Side-chain changes in a nanobody designed against an HxlR family regulator

The target was an HxlR family transcriptional regulator from Bacillales, with the sequence: MTIEERENIKITLDKVCGKWKAVILMELVGKTLRFSEIKQQLQQINHQTLIKQLKELEHDGLVLRHAYAVVPPKVEYSLTGYGESLESLLRELEKWGREHKMKMEEEGKSSSGSSGC

The starting binder was a nanobody (VHH) of 125 residues: QVQLQESGGGLVQPGGSLRLSCAASGFTFSLYDMSWVRQAPGEGREWVSYITGRYGTAYYADSVKGRFTIARDNVKNTLYLLMDSLKSDDTAVYYCARKALFKTDQFDLGTFDVWGQGTQVTVSS

The two are predicted to dock like this:
């Protein structure tokens, strides 16, 4: 593996790593959701953490935030075209994780989805 | 070279319909969100509509909602604006614009990094 290939992998991990970013992106695949709907789907994320995660994803050009000019304010989130380009990668990550969990369960080992990138 | 070229403008009567096209070249079209922006005589530019890359989630200014439809064809690298129920205050030069990947101001005009030359739409009896 070249130095360039190592750096490219690190760039990708930097954008999707952490407990929440990849799962937030997956929840938005093909969907437009309000903040509360995203929070409900993730269940365990606290309010301030989700605000921070969405701001970072928006800053990285992966998530579109749309605020409607209405009262009360309505805010929705969707993927940008650039964010949509990550879909196939994210699905392969889910697939590998699922298969790994099955292998561990077949051998009587504990499996846990803790992420620590 | 990154390029956007609009076509399909013209003179129509109030209540009429028109379809604008924007041919894109020099970049991976499906990665970029796209927009239509218009400029009426003597006025600043006004955001009209926005569409996301592959899934095509569409957004509209209140002034055109329900009358205009934005669409894209990622195989032909073409953006469309279908305009129905046209009014005299829809008269403007219509621009195709590409959203820069890393700008965060949603529909602010400063977020668009490539513009076409525009096509004139005139609604007059």
């Amino acid at each position: 593996m070249t130095i360039e290939e190592r750096e490219n992998i690190k760039i990708t991990l930097d954008k999707v790593c952490g407990k929440w970013k990849a799962v937030i992106l997956m929840e938005l695949v093909g969907k437009t959701l309000r903040f509360s709907e995203i929070k409900q789907q993730l269940q365990q994320i606290n309010h301030q953490t989700l605000i921070k995660q969405l701001k970072e994803l928006e800053h990285d050009g992966l998530v579109l935030r749309h605020a409607y000019a209405v009262v009360p304010p309505k805010v929705e989130y969707s993927l940008t075209g650039y964010g949509e380009s990550l879909e196939s990668l994210l699905r392969e990550l889910e697939k590998w994780g699922r298969e790994h969990k099955m292998k561990m369960e077949e051998e009587g080992k504990s499996s846990s989805g803790s992420s620590g990138c | 070279q990154v390029q956007l070229q609009e076509s399909g403008g013209g003179l129509v009567q109030p209540g009429g319909s028109l379809r604008l096209s924007c041919a894109a070249s020099g970049f991976t079209f499906s990665l970029y969100d796209m927009s239509w922006v218009r400029q009426a005589p003597g006025e600043g530019r006004e955001w009209v509509s926005y569409i996301t890359g592959r899934y095509g989630t569409a957004y509209y200014a209140d002034s055109v909602k329900g009358r205009f439809t934005i669409a894209r064809d990622n195989v032909k690298n073409t953006l469309y604006l279908l305009m129905d129920s046209l009014k005299s205050d829809d008269t403007a030069v219509y621009y195709c614009a590409r959203k820069a990947l890393f700008k965060t101001d949603q529909f602010d005009l400063g977020t668009f990094d490539v513009w076409g030359q525009g096509t004139q739409v005139t609604v007059s009896s």

The site combined helical target residues, including Asp60, Gly81, Tyr82, Glu84 and Glu87, with the strand residues Leu64, Arg65, His66 and Ser78 and the loop residues Val29, Gly30 and Thr80. All three binding loops of the nanobody, CDR1 to CDR3, reached this surface. Numbering is sequential along each chain and follows no antibody scheme. All structures and binding effects described here were computed, and none was measured.

The first variant changed Leu101 to Ile in CDR3, where the leucine rested against target Tyr82. Modelled in complex with the target, it appeared to bind more strongly than the starting design and became the working design. Ile101 kept the contact, while binder Arg54 lost its salt bridge to target Glu87. Isoleucine branches closer to the backbone than leucine and may have fitted the aromatic ring better.

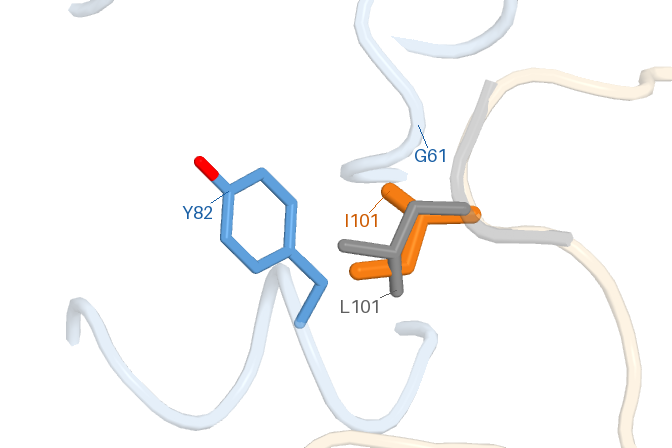
Leu101 to Ile, with the old side chain in gray, the new one in orange, and target Gly61 and Tyr82 in blue. Each close-up shows one of several predicted models, with close polar atoms joined by dashes; the discussion ignores those that don't recur across predictions.

In CDR2, Tyr50, which lay against target Leu64, was changed to Arg. Given this change, the variant was expected to fall short of the working design in binding. Arg50 still met Leu64, binder Trp47 reached target His66, and binder Thr52 hydrogen-bonded to target Glu84. Despite these additions, a flexible, charged side chain was probably a poorer partner for leucine than an aromatic ring.

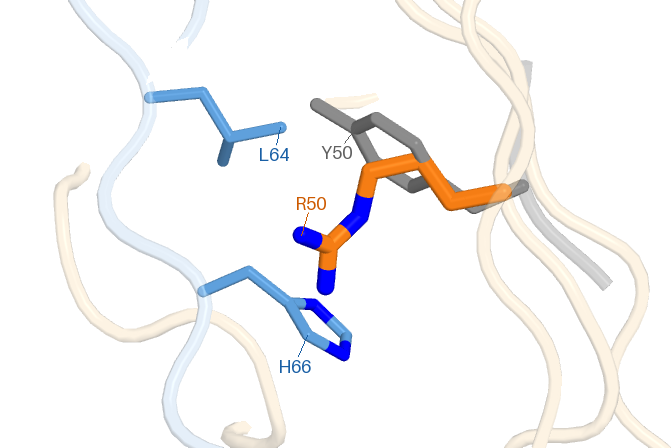
Tyr50 to Arg, shown with target Leu64 and His66.

Gln106 in CDR3, which hydrogen-bonded to target His66 and the backbone of target Arg65, was shortened to Asn. The predicted effect was neutral, and Gln106 was retained. Asn106 kept the backbone bond and exchanged the His66 bond for contact with target Leu64, suggesting that either amide could serve along this strand.

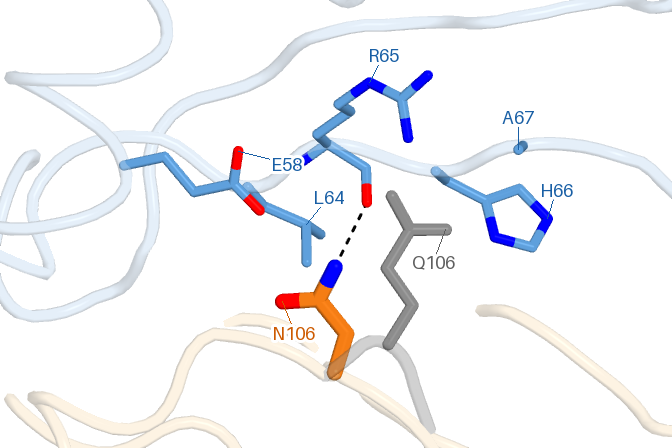
Gln106 to Asn, shown with target Glu58, Leu64, Arg65, His66 and Ala67.

Phe102 to Lys replaced a CDR3 ring that sat against target Asp60 and Tyr82. In the model, this variant behaved as a severely compromised binder and was dropped. It could not be placed reliably on the target, so its contacts were unknown. Although lysine might in principle pair with Asp60, losing the broad hydrophobic face of phenylalanine probably mattered more.

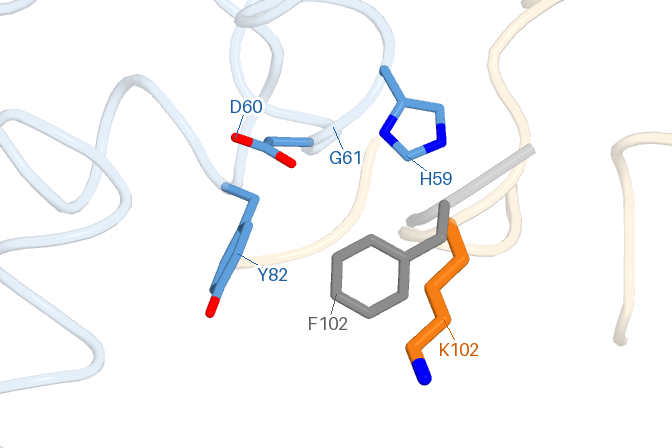
Phe102 to Lys, shown with target His59, Asp60, Gly61 and Tyr82.

The neighbouring Ile101, also in contact with target Tyr82, was changed to Tyr. When modelled with the target, the variant seemed a much weaker binder, and Ile101 stayed. No dependable arrangement of the complex emerged. A position that accepted leucine and isoleucine may have lacked room for a large, rigid ring.

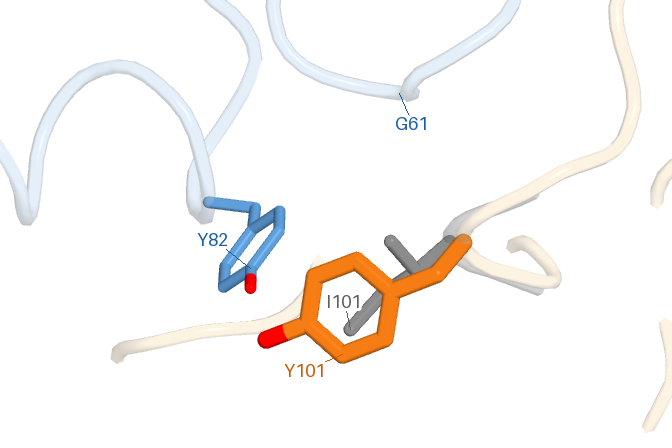
Ile101 to Tyr, shown with target Gly61 and Tyr82.

Thr52 to Met and Thr57 to Gln were made together in CDR2. Thr52 had only grazed target Leu64, Leu79 and Glu84, as Thr57 had target Thr32. The variant was expected to bind far less well than the working design and was set aside. Met52 lay against target Leu64, Ser78, Leu79 and Thr80, Gln57 hydrogen-bonded to Thr32, and binder Arg54 regained its salt bridge to target Glu87. These added contacts did not explain the decline, which could not be assigned to either change alone.

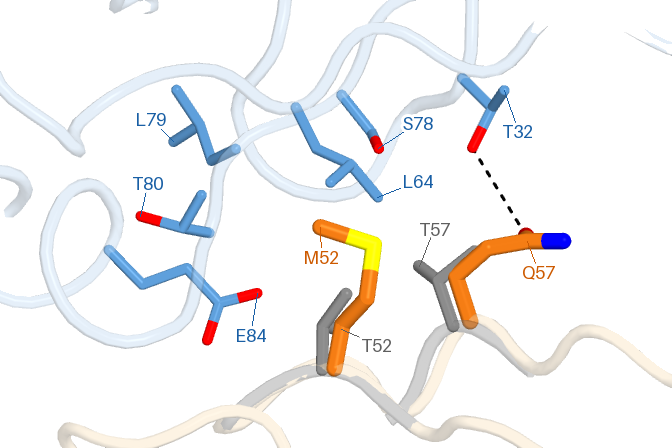
Thr52 to Met and Thr57 to Gln, shown with target Thr32, Leu64, Ser78, Leu79, Thr80 and Glu84.

Another variant combined Leu31 to Ile in CDR1 with Arg54 to Lys in CDR2. Leu31 had touched target Tyr82 and shared a backbone-to-backbone hydrogen bond with it. Arg54 had hydrogen-bonded to target Glu84 through its own backbone and had also bonded to the backbone of Glu84. The prediction was an improvement, and both changes entered the working design. Ile31 preserved the Tyr82 contacts, while Lys54 kept its own backbone bond and traded the other for a salt bridge to target Glu87. Charge pairing with this acidic helix may have helped, but the two changes were not separated.

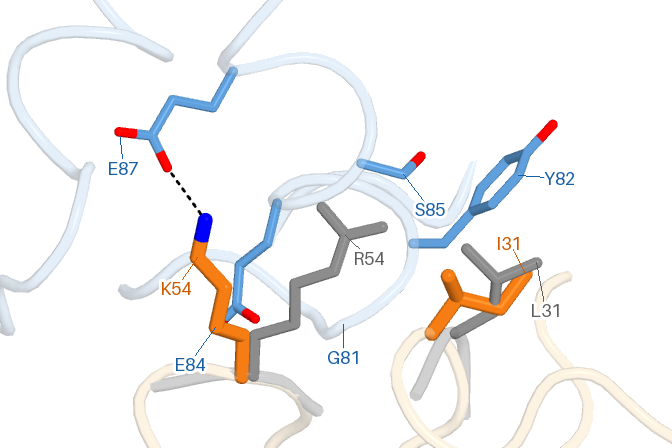
Leu31 to Ile and Arg54 to Lys, shown with target Gly81, Tyr82, Glu84, Ser85 and Glu87.

Ile101, still resting on target Tyr82, was next changed to Pro. The modelled variant behaved as a greatly weakened binder and was not kept. Pro101 also touched Tyr82, but binder Ile31 no longer packed against that residue. Proline restricts the backbone and lacks an amide hydrogen, so it may have reshaped CDR3 and disturbed the fit around the tyrosine.

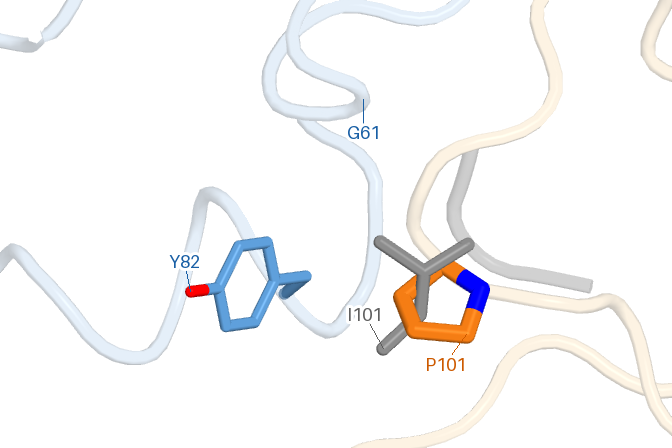
Ile101 to Pro, shown with target Gly61 and Tyr82.

Gly53 to Tyr added a side chain where CDR2 only skimmed target Gly81 and Glu84. In the modelled complex, binding appeared weaker, and Gly53 was retained. Tyr53 pressed against target Gly81 and Tyr82, and the nanobody shifted, bringing its Trp47 onto target His66 and Tyr68 and its Thr52 onto target Thr80. Binder Ile31 lost its packing and hydrogen bond with Tyr82, and binder Lys54 lost its backbone bond to Glu84. Making room for the ring seemingly pulled these residues off the helix.

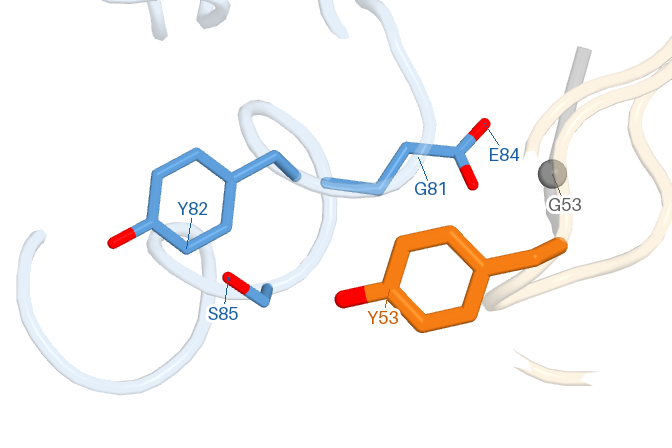
Gly53 to Tyr, shown with target Gly81, Tyr82, Glu84 and Ser85.

Asp33 in CDR1, which touched target Thr80 and hydrogen-bonded to the backbone of target Gly81, was changed to Tyr. This variant was expected to fall far short of the working design in binding and was discarded. Its position on the target was uncertain. A short carboxylate suits the exposed backbone amides at the start of a helix, and a bulky tyrosine probably could not fill that role.

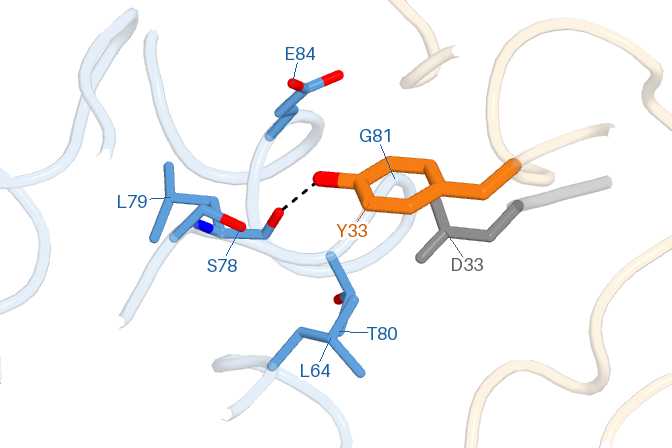
Asp33 to Tyr, shown with target Leu64, Ser78, Leu79, Thr80, Gly81 and Glu84.

Tyr59 to Lys in CDR2 was paired with Asp105 to Asn in CDR3. Tyr59 had lain across target Leu64 and His66 and hydrogen-bonded to target Ser78, whereas Asp105 had no consistent partner on the target. The computed result was a large setback, and neither change was kept. Lys59 merely brushed target Tyr68, and Asn105 likewise formed no lasting contact. Loss of the tyrosine's interactions was the likelier cause, although an effect of Asn105 on its loop could not be excluded.

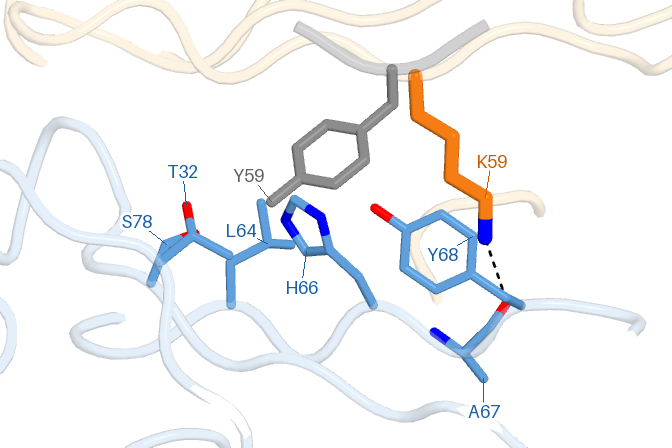
Tyr59 to Lys, shown with target Thr32, Leu64, His66, Ala67, Tyr68 and Ser78.

Phe102, spanning target Asp60 and Tyr82, was changed to Met. The variant behaved as a compromised binder in the prediction, so Phe102 remained. Met102 reached Asp60 but no longer met Tyr82. Hydrophobic character alone was apparently insufficient, and the flat ring seemed better shaped to cover both residues.

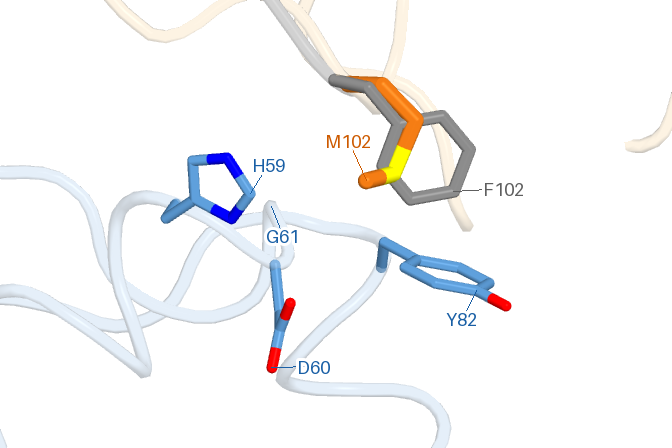
Phe102 to Met, shown with target His59, Asp60, Gly61 and Tyr82.

Thr57, in marginal contact with target Thr32, was changed to Pro. Modelled on the target, the variant seemed a stronger binder and became the working design. Pro57 settled against target Ser78, while binder Tyr59 lost its hydrogen bond to that serine and binder Lys54 lost its salt bridge to target Glu87. The compact ring may have packed closely and steadied CDR2 enough to outweigh these losses.

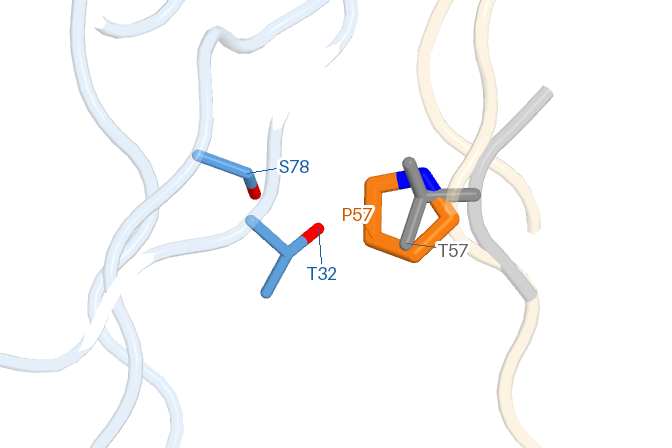
Thr57 to Pro, shown with target Thr32 and Ser78.

Gly56 to Ala in CDR2 was combined with Phe102 to Asn. Gly56 had lightly touched target Leu79 and Glu84, and Phe102 had covered target Asp60 and Tyr82. Binding was expected to be far below that of the working design, and the pair was rejected. Ala56 only grazed Glu84, and Asn102 made faint contact with target His59, Asp60 and Gly61. Binder Lys54 recovered its salt bridge, but binder Tyr55 and Pro57 stopped packing against target Glu87 and Ser78, respectively. The other variants at position 102 pointed to the missing ring as a cause, though Ala56 may have contributed.

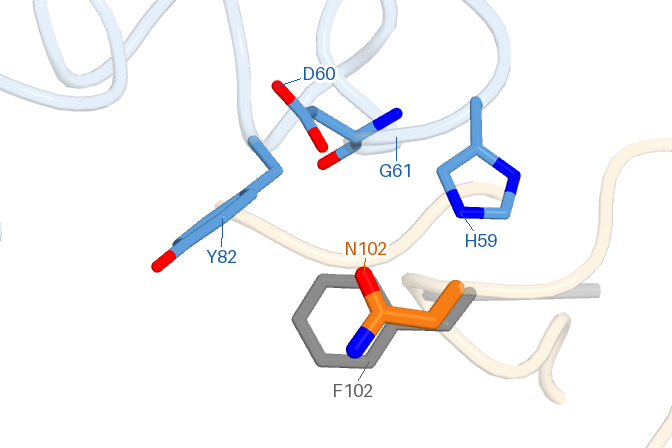
Phe102 to Asn, shown with target His59, Asp60, Gly61 and Tyr82.

Ile31 to Gln and Lys54 to Arg were made together. Ile31 had held target Tyr82 by packing and a backbone hydrogen bond, and the Lys54 backbone had bonded to target Glu84. The computed effect was neutral, leaving the working design unchanged. Gln31 kept the Tyr82 contacts and reached target Ser85, while Arg54 kept the Glu84 bond and formed a salt bridge to target Glu87. Reliance on backbone bonds may explain the tolerance, although opposing effects could have cancelled.

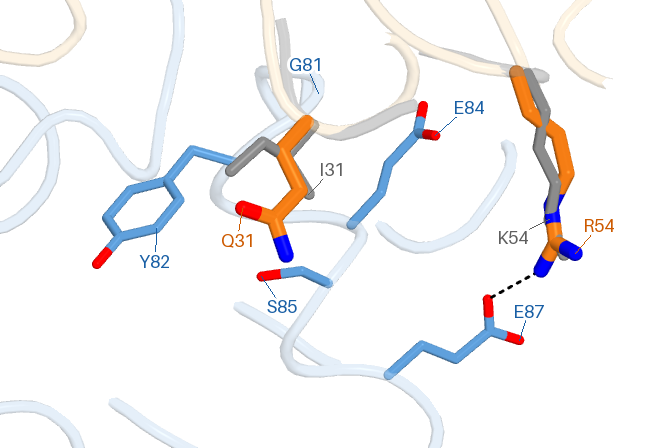
Ile31 to Gln and Lys54 to Arg, shown with target Gly81, Tyr82, Glu84, Ser85 and Glu87.

Asp33 to Ser shortened the side chain that met target Thr80 and the backbone of target Gly81. In the model, the variant behaved as a poorer binder, and Asp33 was kept. Ser33 had no stable contact with the target, binder Tyr55 lost contact with target Val29, and binder Thr52 gained one with target Leu64. Serine was probably too short to reach the backbone. Together with the tyrosine variant, this suggested a need for the size and charge of aspartate.

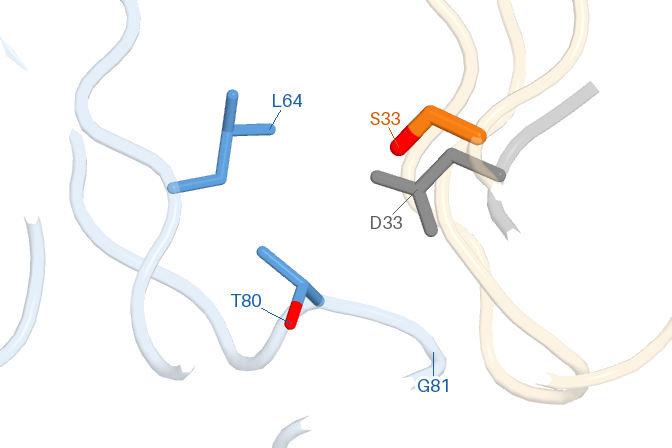
Asp33 to Ser, shown with target Leu64, Thr80 and Gly81.

Pro57, which rested on target Ser78, was changed to Ile. In complex with the target, the modelled variant appeared to bind more weakly, and Pro57 stayed. Ile57 leaned on target Lys31 instead, while binder Lys54 and Tyr59 regained their bonds to target Glu87 and Ser78, respectively. As with threonine, these polar bonds accompanied a poorer result, suggesting that the packing or rigidity of proline counted for more.

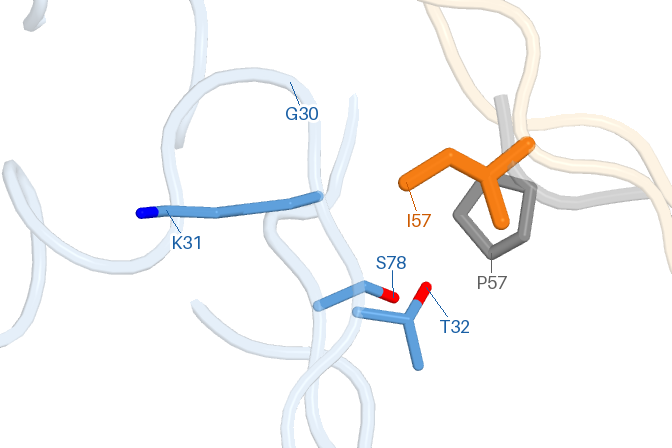
Pro57 to Ile, shown with target Gly30, Lys31, Thr32 and Ser78.

The best design of the series carried Leu31 to Ile, Arg54 to Lys, Thr57 to Pro and Leu101 to Ile. It was predicted to bind far better than the starting design, and its interface was modelled with confidence. Its sequence was: QVQLQESGGGLVQPGGSLRLSCAASGFTFSIYDMSWVRQAPGEGREWVSYITGKYGPAYYADSVKGRFTIARDNVKNTLYLLMDSLKSDDTAVYYCARKAIFKTDQFDLGTFDVWGQGTQVTVSS

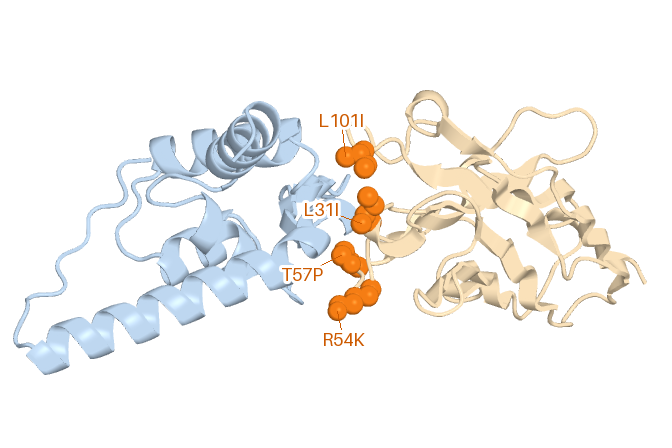
The final complex, with the target in pale blue, the binder in pale orange, and side chains that differ from the start as orange spheres.

Overall, the predictions favored a binder that surrounded target Tyr82 with well-fitted nonpolar groups: isoleucine at 101, a phenylalanine at 102 that also covered target Asp60, and isoleucine at 31, where glutamine was tolerated alongside Arg54. They favored Asp33 for bonding to the backbone of target Gly81, lysine or arginine at 54 with its backbone bonded to target Glu84, and proline at 57 against target Ser78. Over the target strand from Leu64 to His66, they preferred tyrosines at binder positions 50 and 59 and accepted either amide at 106. Binder Tyr55, spanning target Val29, Gly30, Glu84 and Glu87, and binder Phe107, on target His66, also formed part of the interface but were never varied.

The predictions disfavored large rings at binder positions 33, 53 and 101, serine at 33, proline at 101, arginine at 50, and every tested replacement of Phe102. Extra contacts, including the salt bridge to target Glu87, were no reliable sign of stronger predicted binding. Close fit and preserved backbone hydrogen bonds appeared to matter more.